# Substitutions in a minibinder against Rpp4C4

The target is Rpp4C4 from Trifolieae, and the sequence used may be one domain of the protein. Its site consists mainly of strands and loops that mix hydrophobic side chains with glutamates.

Target sequence: MLDVVKVDQEKAEEEIIFENLEILEFSSLLSLRSFCNGKQAFIFPSLLDVVVKGCPQMKIFSSGFTVAPFLIAVEVENEKKRWKDDLNTTIEQLFKEQVRKAIPFI

Starting 77-residue minibinder: NSDYQELILYRRDDNGNLEYIRLVQKKDDDSIPYYIFPMKARVEDGEIVPRYVLFQLDKDGNLRMITLTPEEVALLQ

In silico complex, binder last:
């Protein structure tokens, strides 16, 4: 049943609007590299919090354009809040800091 | 690195009530958890047409999102 649905990303949606989504939390997604690696634009009119915990491969939130007018920080472990410029830049900075701590001779 | 991996969504429904959605994939579970998220409806030919996104979490920790029509949602239920 779900095999048919899994194949159908060929129908490109130029904009995907999550009207009422307020929190998006990624936890222990060990292979996750991004929320979306396609060209889709994402609009999050109500998104207040993004939480990223235990996602060591996550380098970027989305390759396409993202609008989240009320999002001001990403929460990580221990209730810490992080932000640099925008959501993608924040996620990218978190990834770089994680790699830097794991390789002491860089 | 726990016994499970998860995606959490927290949304308001049409009545303003908070809905907490937790997609969980446990180590020994062969199922593929999913949730069908209602999106903003479109107006087509003067009618309100509901639209949906299927969120699906696979065993490798990849997130898949697929847009669905109401007819496709009915086939899944």
């Amino acid at each position: 049943m779900l095999d048919v649905v899994k194949v159908d990303q060929e129908k490109a949606e130029e904009e995907i609007i999550f009207e009422n989504l307020e929190i998006l939390e990624f936890s222990s997604l060990l292979s996750l590299r991004s929320f979306c690696n396609g060209k889709q634009a994402f609009i999050f009119p109500s998104l207040l919090d993004v939480v990223v915990k235990g996602c060591p491969q996550m380098k970027i939130f989305s390759s396409g354009f993202t609008v989240a007018p009320f999002l001001i920080a990403v929460e990580v472990e221990n209730e810490k809040k992080r932000w640099k410029d925008d959501l993608n830049t924040t996620i990218e900075q978190l990834f770089k800091e994680q790699v830097r701590k794991a390789i002491p001779f860089i | 690195n726990s016994d499970y991996q998860e995606l959490i969504l927290y949304r308001r429904d049409d009545n303003g009530n908070l809905e907490y959605i937790r997609l969980v994939q446990k180590k020994d579970d062969d199922s593929i958890p999913y949730y069908i998220f209602p999106m903003k409806a479109r107006v087509e030919d003067g009618e309100i047409v509901p639209r949906y996104v299927l969120f699906q979490l696979d065993k490798d920790g990849n997130l898949r999102m697929i847009t669905l029509t109401p007819e496709e949602v009915a086939l899944l239920q």

All structures and outcomes are inferred from computational predictions rather than measured.

Initially, the binder's first strand pairs with the target backbone between Asn20 and Ser27. Its third, fourth and fifth strands cover a hydrophobic patch around target Phe18 and Phe35. Each variant is compared with the parent sequence, the best design so far. Residues belong to the binder unless assigned to the target.

## Asp29 to Ser and Met65 to Leu

What these substitutions do is boost predicted binding. Leu65, on the fifth strand, keeps methionine's contacts with target Phe35 and Phe42 but not Cys36, while loop position 29 has no stable contact before or after. The contacts do not explain the gain. Both substitutions enter the parent sequence.

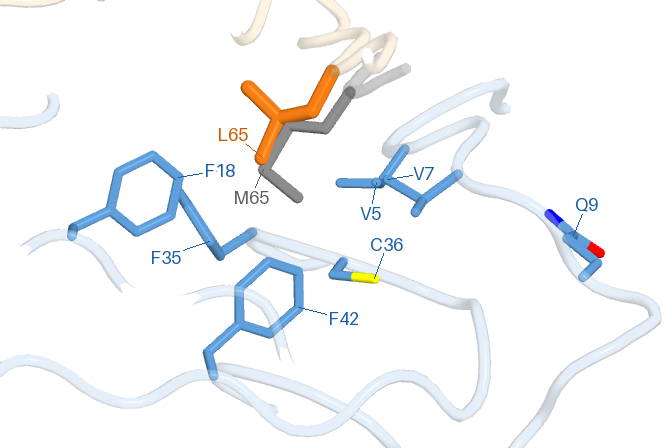
Met65 to Leu, with the old side chain gray, the new one orange and target residues, including Phe35, Cys36 and Phe42, blue. These views use one predicted model apiece and draw its polar contacts as dashes; the discussion ignores those that don't recur across predictions.

## Val53 to Ser and Leu65 to Tyr

Applied to this binder, the pair is predicted to be strongly detrimental to binding. In the parent sequence, fourth-strand Val53 rests on target Phe18, and Leu65 on target Phe35 and Phe42. The variant cannot be placed reliably, so lost hydrophobic contact at 53 and crowding at 65 are only possible causes.

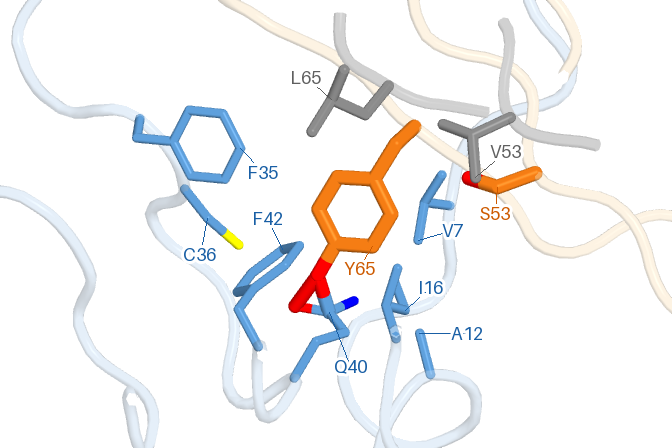
Leu65 to Tyr and Val53 to Ser, with target Ile16, Phe35, Cys36 and Phe42.

## Leu7 to Trp and Val53 to Trp

Tryptophan at both positions gives a much worse predicted binder. First-strand Leu7 lies against target Phe26 and Val53 against target Phe18, whereas neither tryptophan finds a lasting contact and the binder docks differently. One or both rings are probably too large for the original fit.

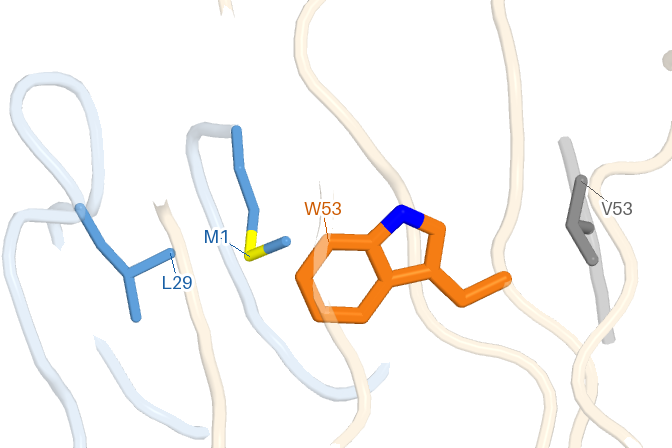
Val53 to Trp near target Met1 and Leu29, with the old binder laid onto the new pose.

## Ile8 to Ala and Asp14 to Pro

The effect of this pair is to reduce modelled binding. Ala8 keeps the first strand's backbone hydrogen bond to target Glu25 but loses isoleucine's packing against it. Loop position 14 makes no steady contact in either form. Lys40 and Arg42 gain backbone bonds to the target, apparently too little to offset packing lost at Ile8, Phe37 and Val53.

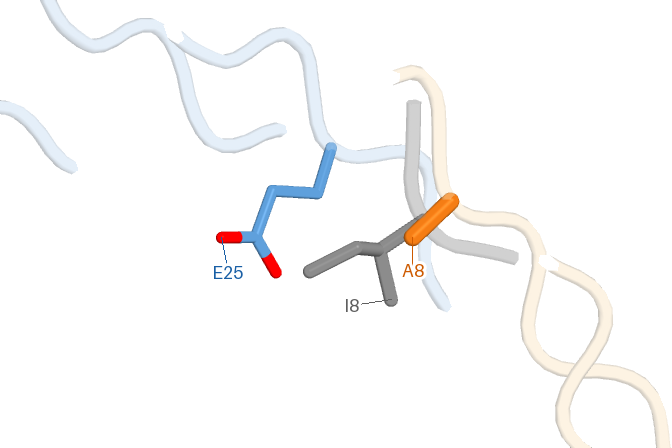
Ile8 to Ala beside target Glu25.

## Leu9 to Met and Phe55 to Tyr

These substitutions are predicted to be highly detrimental to binding. First-strand Leu9 contacts target Leu21 and Leu24, and fourth-strand Phe55 contacts target Phe18 and Phe35, but the variant yields no dependable complex. A more flexible chain or an added hydroxyl may suit these nonpolar surfaces poorly.

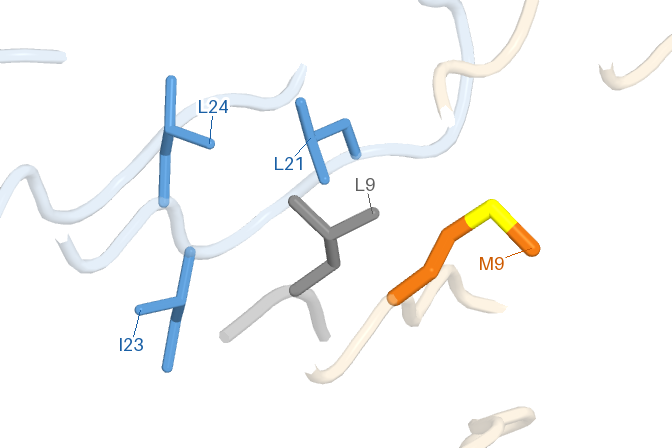
Leu9 to Met near target Leu21, Ile23 and Leu24, with the variant laid onto the earlier design's pose.

## Leu65 to Trp

Leu65 to Trp makes a far worse binder in the prediction. Tryptophan retains leucine's partners, adds target Phe18 and Cys36, and forms hydrogen bonds to target Phe35 and Gln40. However, the binder shifts, separating Phe37 from target Leu21 and Val53 from target Phe18. The large ring seems to gain local contacts at the expense of the wider fit.

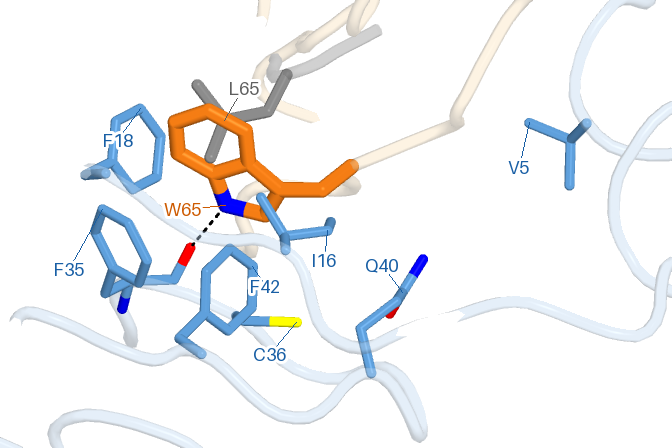
Leu65 to Trp among target Phe18, Phe35, Cys36, Gln40 and Phe42.

## Arg11 to Tyr

What this substitution does is strengthen predicted binding. Both residues at this first-strand position only graze target Asn20, Leu21 and Glu22, so the benefit appears indirect. On the third strand, Lys40 and Arg42 gain backbone hydrogen bonds to target Ile17 and Glu15, respectively. This pairing may outweigh a hydrogen bond lost at Arg12 and packing lost at Phe37. Tyr11 is carried forward.

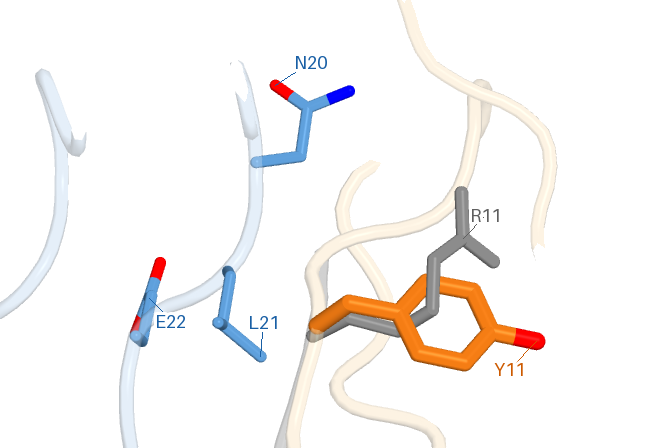
Arg11 to Tyr beside target Asn20, Leu21 and Glu22.

## Asp60 to Glu and Gly61 to Leu

In this binder, the pair is expected to be very harmful to binding. Loop residue 60 loses its backbone hydrogen bond to target Ser31, and Leu61, like glycine, only skims that target loop. The backbone bonds of Lys40 and Arg42 also disappear. Glycine may permit a turn into the fifth strand that leucine strains, although its role is not isolated.

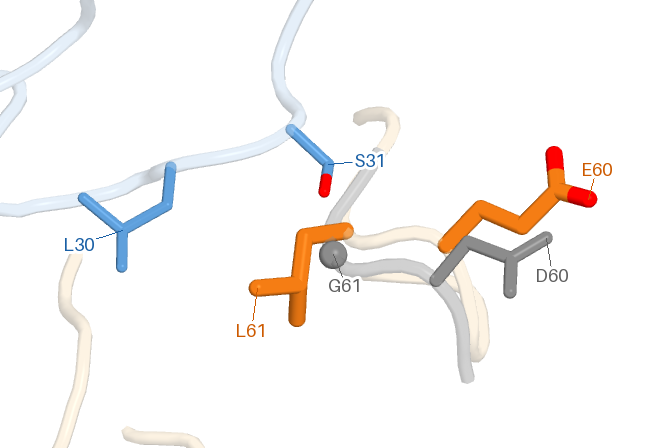
Gly61 to Leu and Asp60 to Glu near target Leu30 and Ser31.

## Phe37 to Leu and Phe55 to Asn

Together, these substitutions sharply reduce computed binding. Third-strand Phe37 and fourth-strand Phe55 both meet target Phe18, and Phe55 also reaches target Phe35. Neither replacement holds a contact, and Met39 parts from target Ile16. Smaller or polar side chains probably leave the aromatic patch poorly covered.

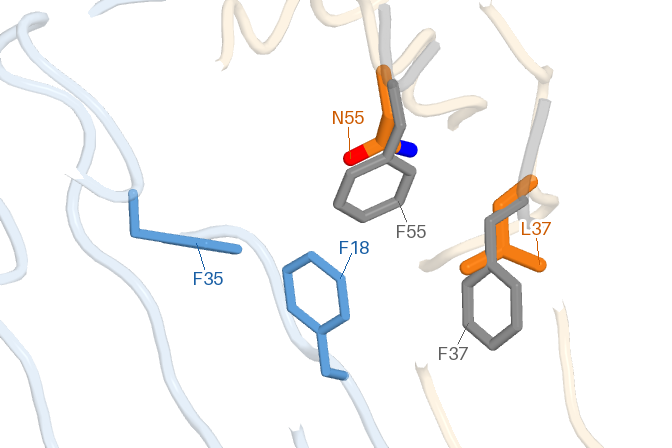
Phe55 to Asn and Phe37 to Leu facing target Phe18 and Phe35.

## Leu9 to Val and Leu68 to Glu

This pair is predicted to be severely detrimental to binding. In the parent sequence, Leu9 sits against target Leu21 and Leu24, while fifth-strand Leu68 only brushes target Lys11. No reliable arrangement emerges for the variant. Valine may be too short to reach the target leucines, but the new charge could also contribute.

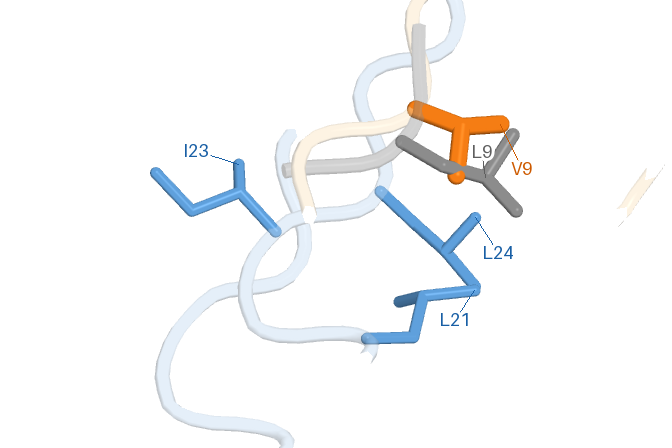
Leu9 to Val with target Leu21, Ile23 and Leu24.

## Ile8 to Val and Ala41 to Ser

The result of this pair is a worse predicted binder. Like alanine, Val8 preserves the backbone bond to target Glu25 without the packing, suggesting that isoleucine's reach matters. Ser41 loses alanine's faint contact with target residues 14 to 17, and its third-strand neighbours Lys40 and Arg42 lose their backbone bonds, so either substitution could be responsible.

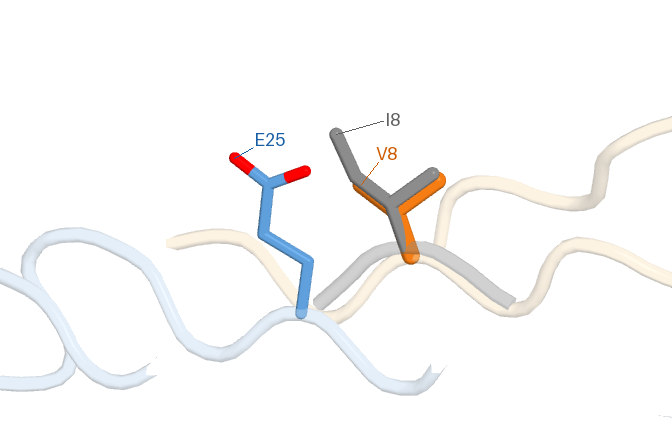
Ile8 to Val beside target Glu25.

## Met39 to Ile and Leu65 to Thr

What this pair does is improve modelled binding. Third-strand Ile39 keeps methionine's contacts with target Ile16 and Phe18, though not Ile17. Thr65 gives up target Phe42, stays against target Phe35 and Cys36, and adds a hydrogen bond to the backbone of that Phe35. This bond may help, as may the preference of both β-branched residues for strands. Both join the parent sequence.

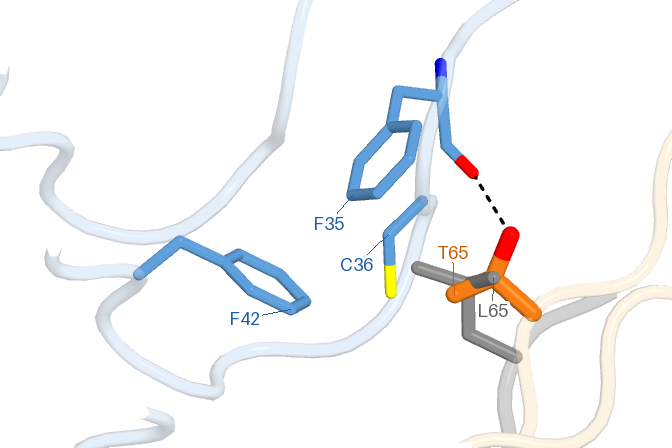
Leu65 to Thr with target Phe35, Cys36 and Phe42.

## Tyr11 to Leu and Ile39 to Tyr

Applied together, these substitutions are predicted to be very damaging to binding. Tyr11 lies at the fringe of the parent interface, whereas Ile39 fits against target Ile16 and Phe18. The variant has no trustworthy placement. Tyrosine may crowd position 39, and the earlier benefit of Tyr11 may be lost as well.

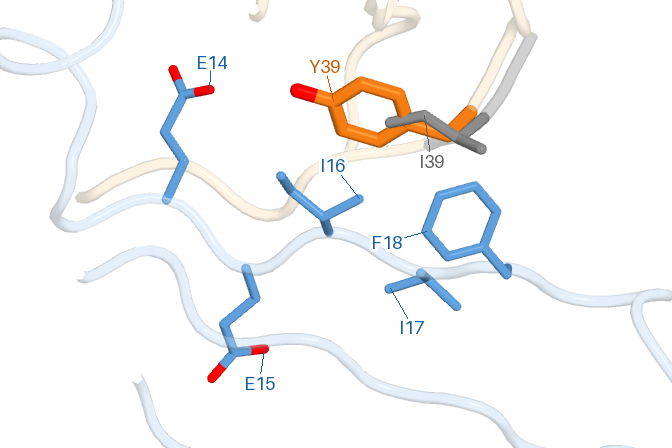
Ile39 to Tyr alongside target Glu14 through Phe18.

## Leu54 to Trp and Gln56 to Leu

These substitutions bring essentially no change in predicted binding. Both fourth-strand positions lose touch with target Leu2, which Leu54 contacts closely and Gln56 marginally. Elsewhere, Gln5 and Lys27 engage target Leu30, and Ala41 meets target Glu14. The lost packing appears dispensable or compensated, and the parent sequence is retained.

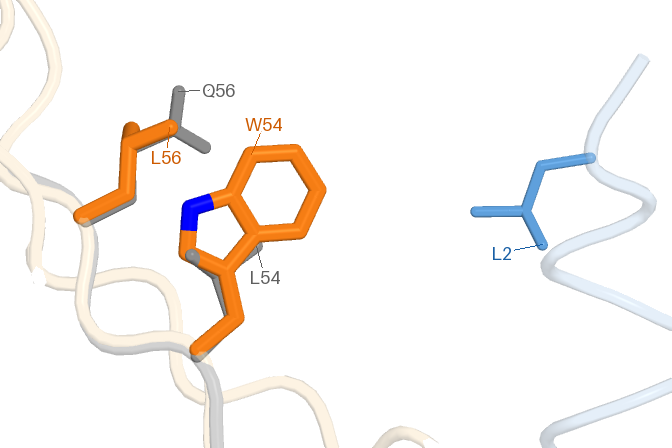
Leu54 to Trp and Gln56 to Leu near target Leu2.

## Leu9 to Phe and Ile39 to Leu

The effect here is to weaken predicted binding greatly. Phe9 keeps target Leu21 and Leu24 and also reaches target Phe35, while Leu39 holds target Ile16 but loses target Phe18. Lys40 and Arg42 no longer pair with the target backbone. Extra bulk at 9 or altered branching at 39 may displace the third strand.

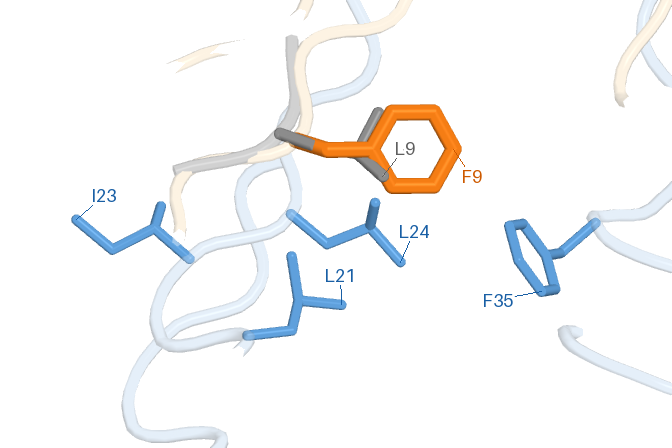
Leu9 to Phe among target Leu21, Ile23, Leu24 and Phe35.

## Phe55 to Leu and Leu76 to Glu

This combination is predicted to be detrimental to binding. Leu55 scarcely reaches target Phe18 and loses target Phe35, while Glu76, in the helix, gives up a marginal contact with target Leu2. Leu7 now meets target Phe35, but probably cannot make up for the missing aromatic ring.

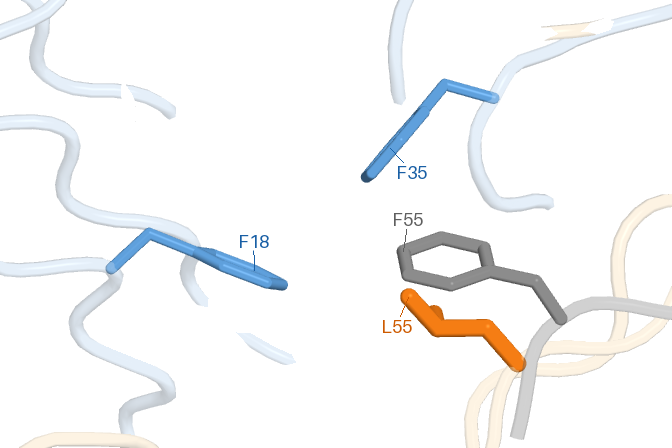
Phe55 to Leu facing target Phe18 and Phe35.

## Thr65 to Gln and Ile66 to Met

This pair gives about the same computed binding. Gln65 preserves threonine's packing and hydrogen bond with target Phe35 but loses target Cys36. Next to it, Met66 rests on target Val4, whereas isoleucine only grazes target Val7. A slender polar side chain thus seems acceptable at 65, but neither substitution is kept.

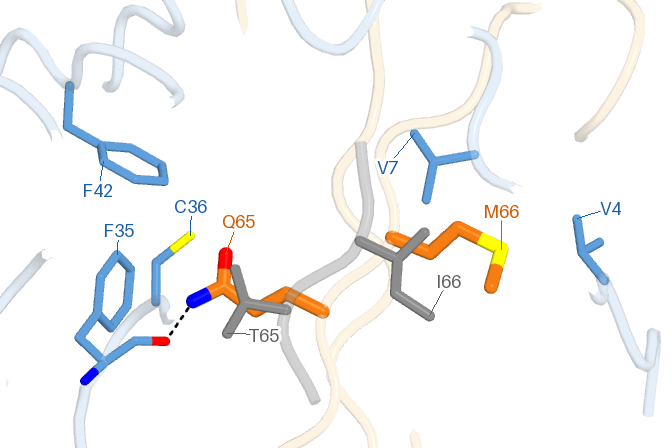
Thr65 to Gln and Ile66 to Met with target Val4, Val7, Phe35 and Cys36.

## The final design and what the target favors

The best design comes from the Met39 to Ile and Leu65 to Thr variant. Relative to the start, it carries Arg11 to Tyr, Asp29 to Ser, Met39 to Ile and Met65 to Thr. Its predicted binding is far better, and its interface is modelled with confidence.

Final sequence: NSDYQELILYYRDDNGNLEYIRLVQKKDSDSIPYYIFPIKARVEDGEIVPRYVLFQLDKDGNLRTITLTPEEVALLQ

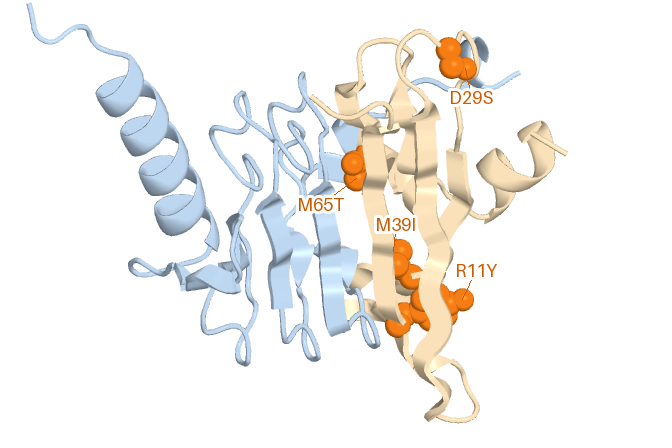
The whole final complex, with the target pale blue, the binder pale orange and side chains that differ from the start as orange spheres.

The predictions favor backbone pairing along two binder strands. Glu6, Ile8, Tyr10 and Arg12 pair along target residues 20 to 27, while Lys40 and Arg42 pair with target Ile17 and Glu15. Basic side chains complement this acidic stretch: Arg12, Lys40, Arg42 and Arg51 form salt bridges with target Glu22, Glu19, Glu15 and Glu14, respectively, although no variant replaces them.

For hydrophobic packing, the predictions favor aromatic Phe37 and Phe55 over the target's Phe18 and Phe35 patch, with closely fitted aliphatic residues at Leu7, Ile8, Leu9, Ile39 and Val53. Position 65 suits threonine or glutamine, which can bond to the backbone of target Phe35, and position 11 favors tyrosine over arginine.

The predictions disfavor large rings at 65 and, less certainly because the substitutions come in pairs, shortening Ile8, replacing Phe55, reshaping the other aliphatic contacts or altering Asp60 and Gly61. Added bulk is not favored where it disturbs the surrounding fit, even when it makes new contacts.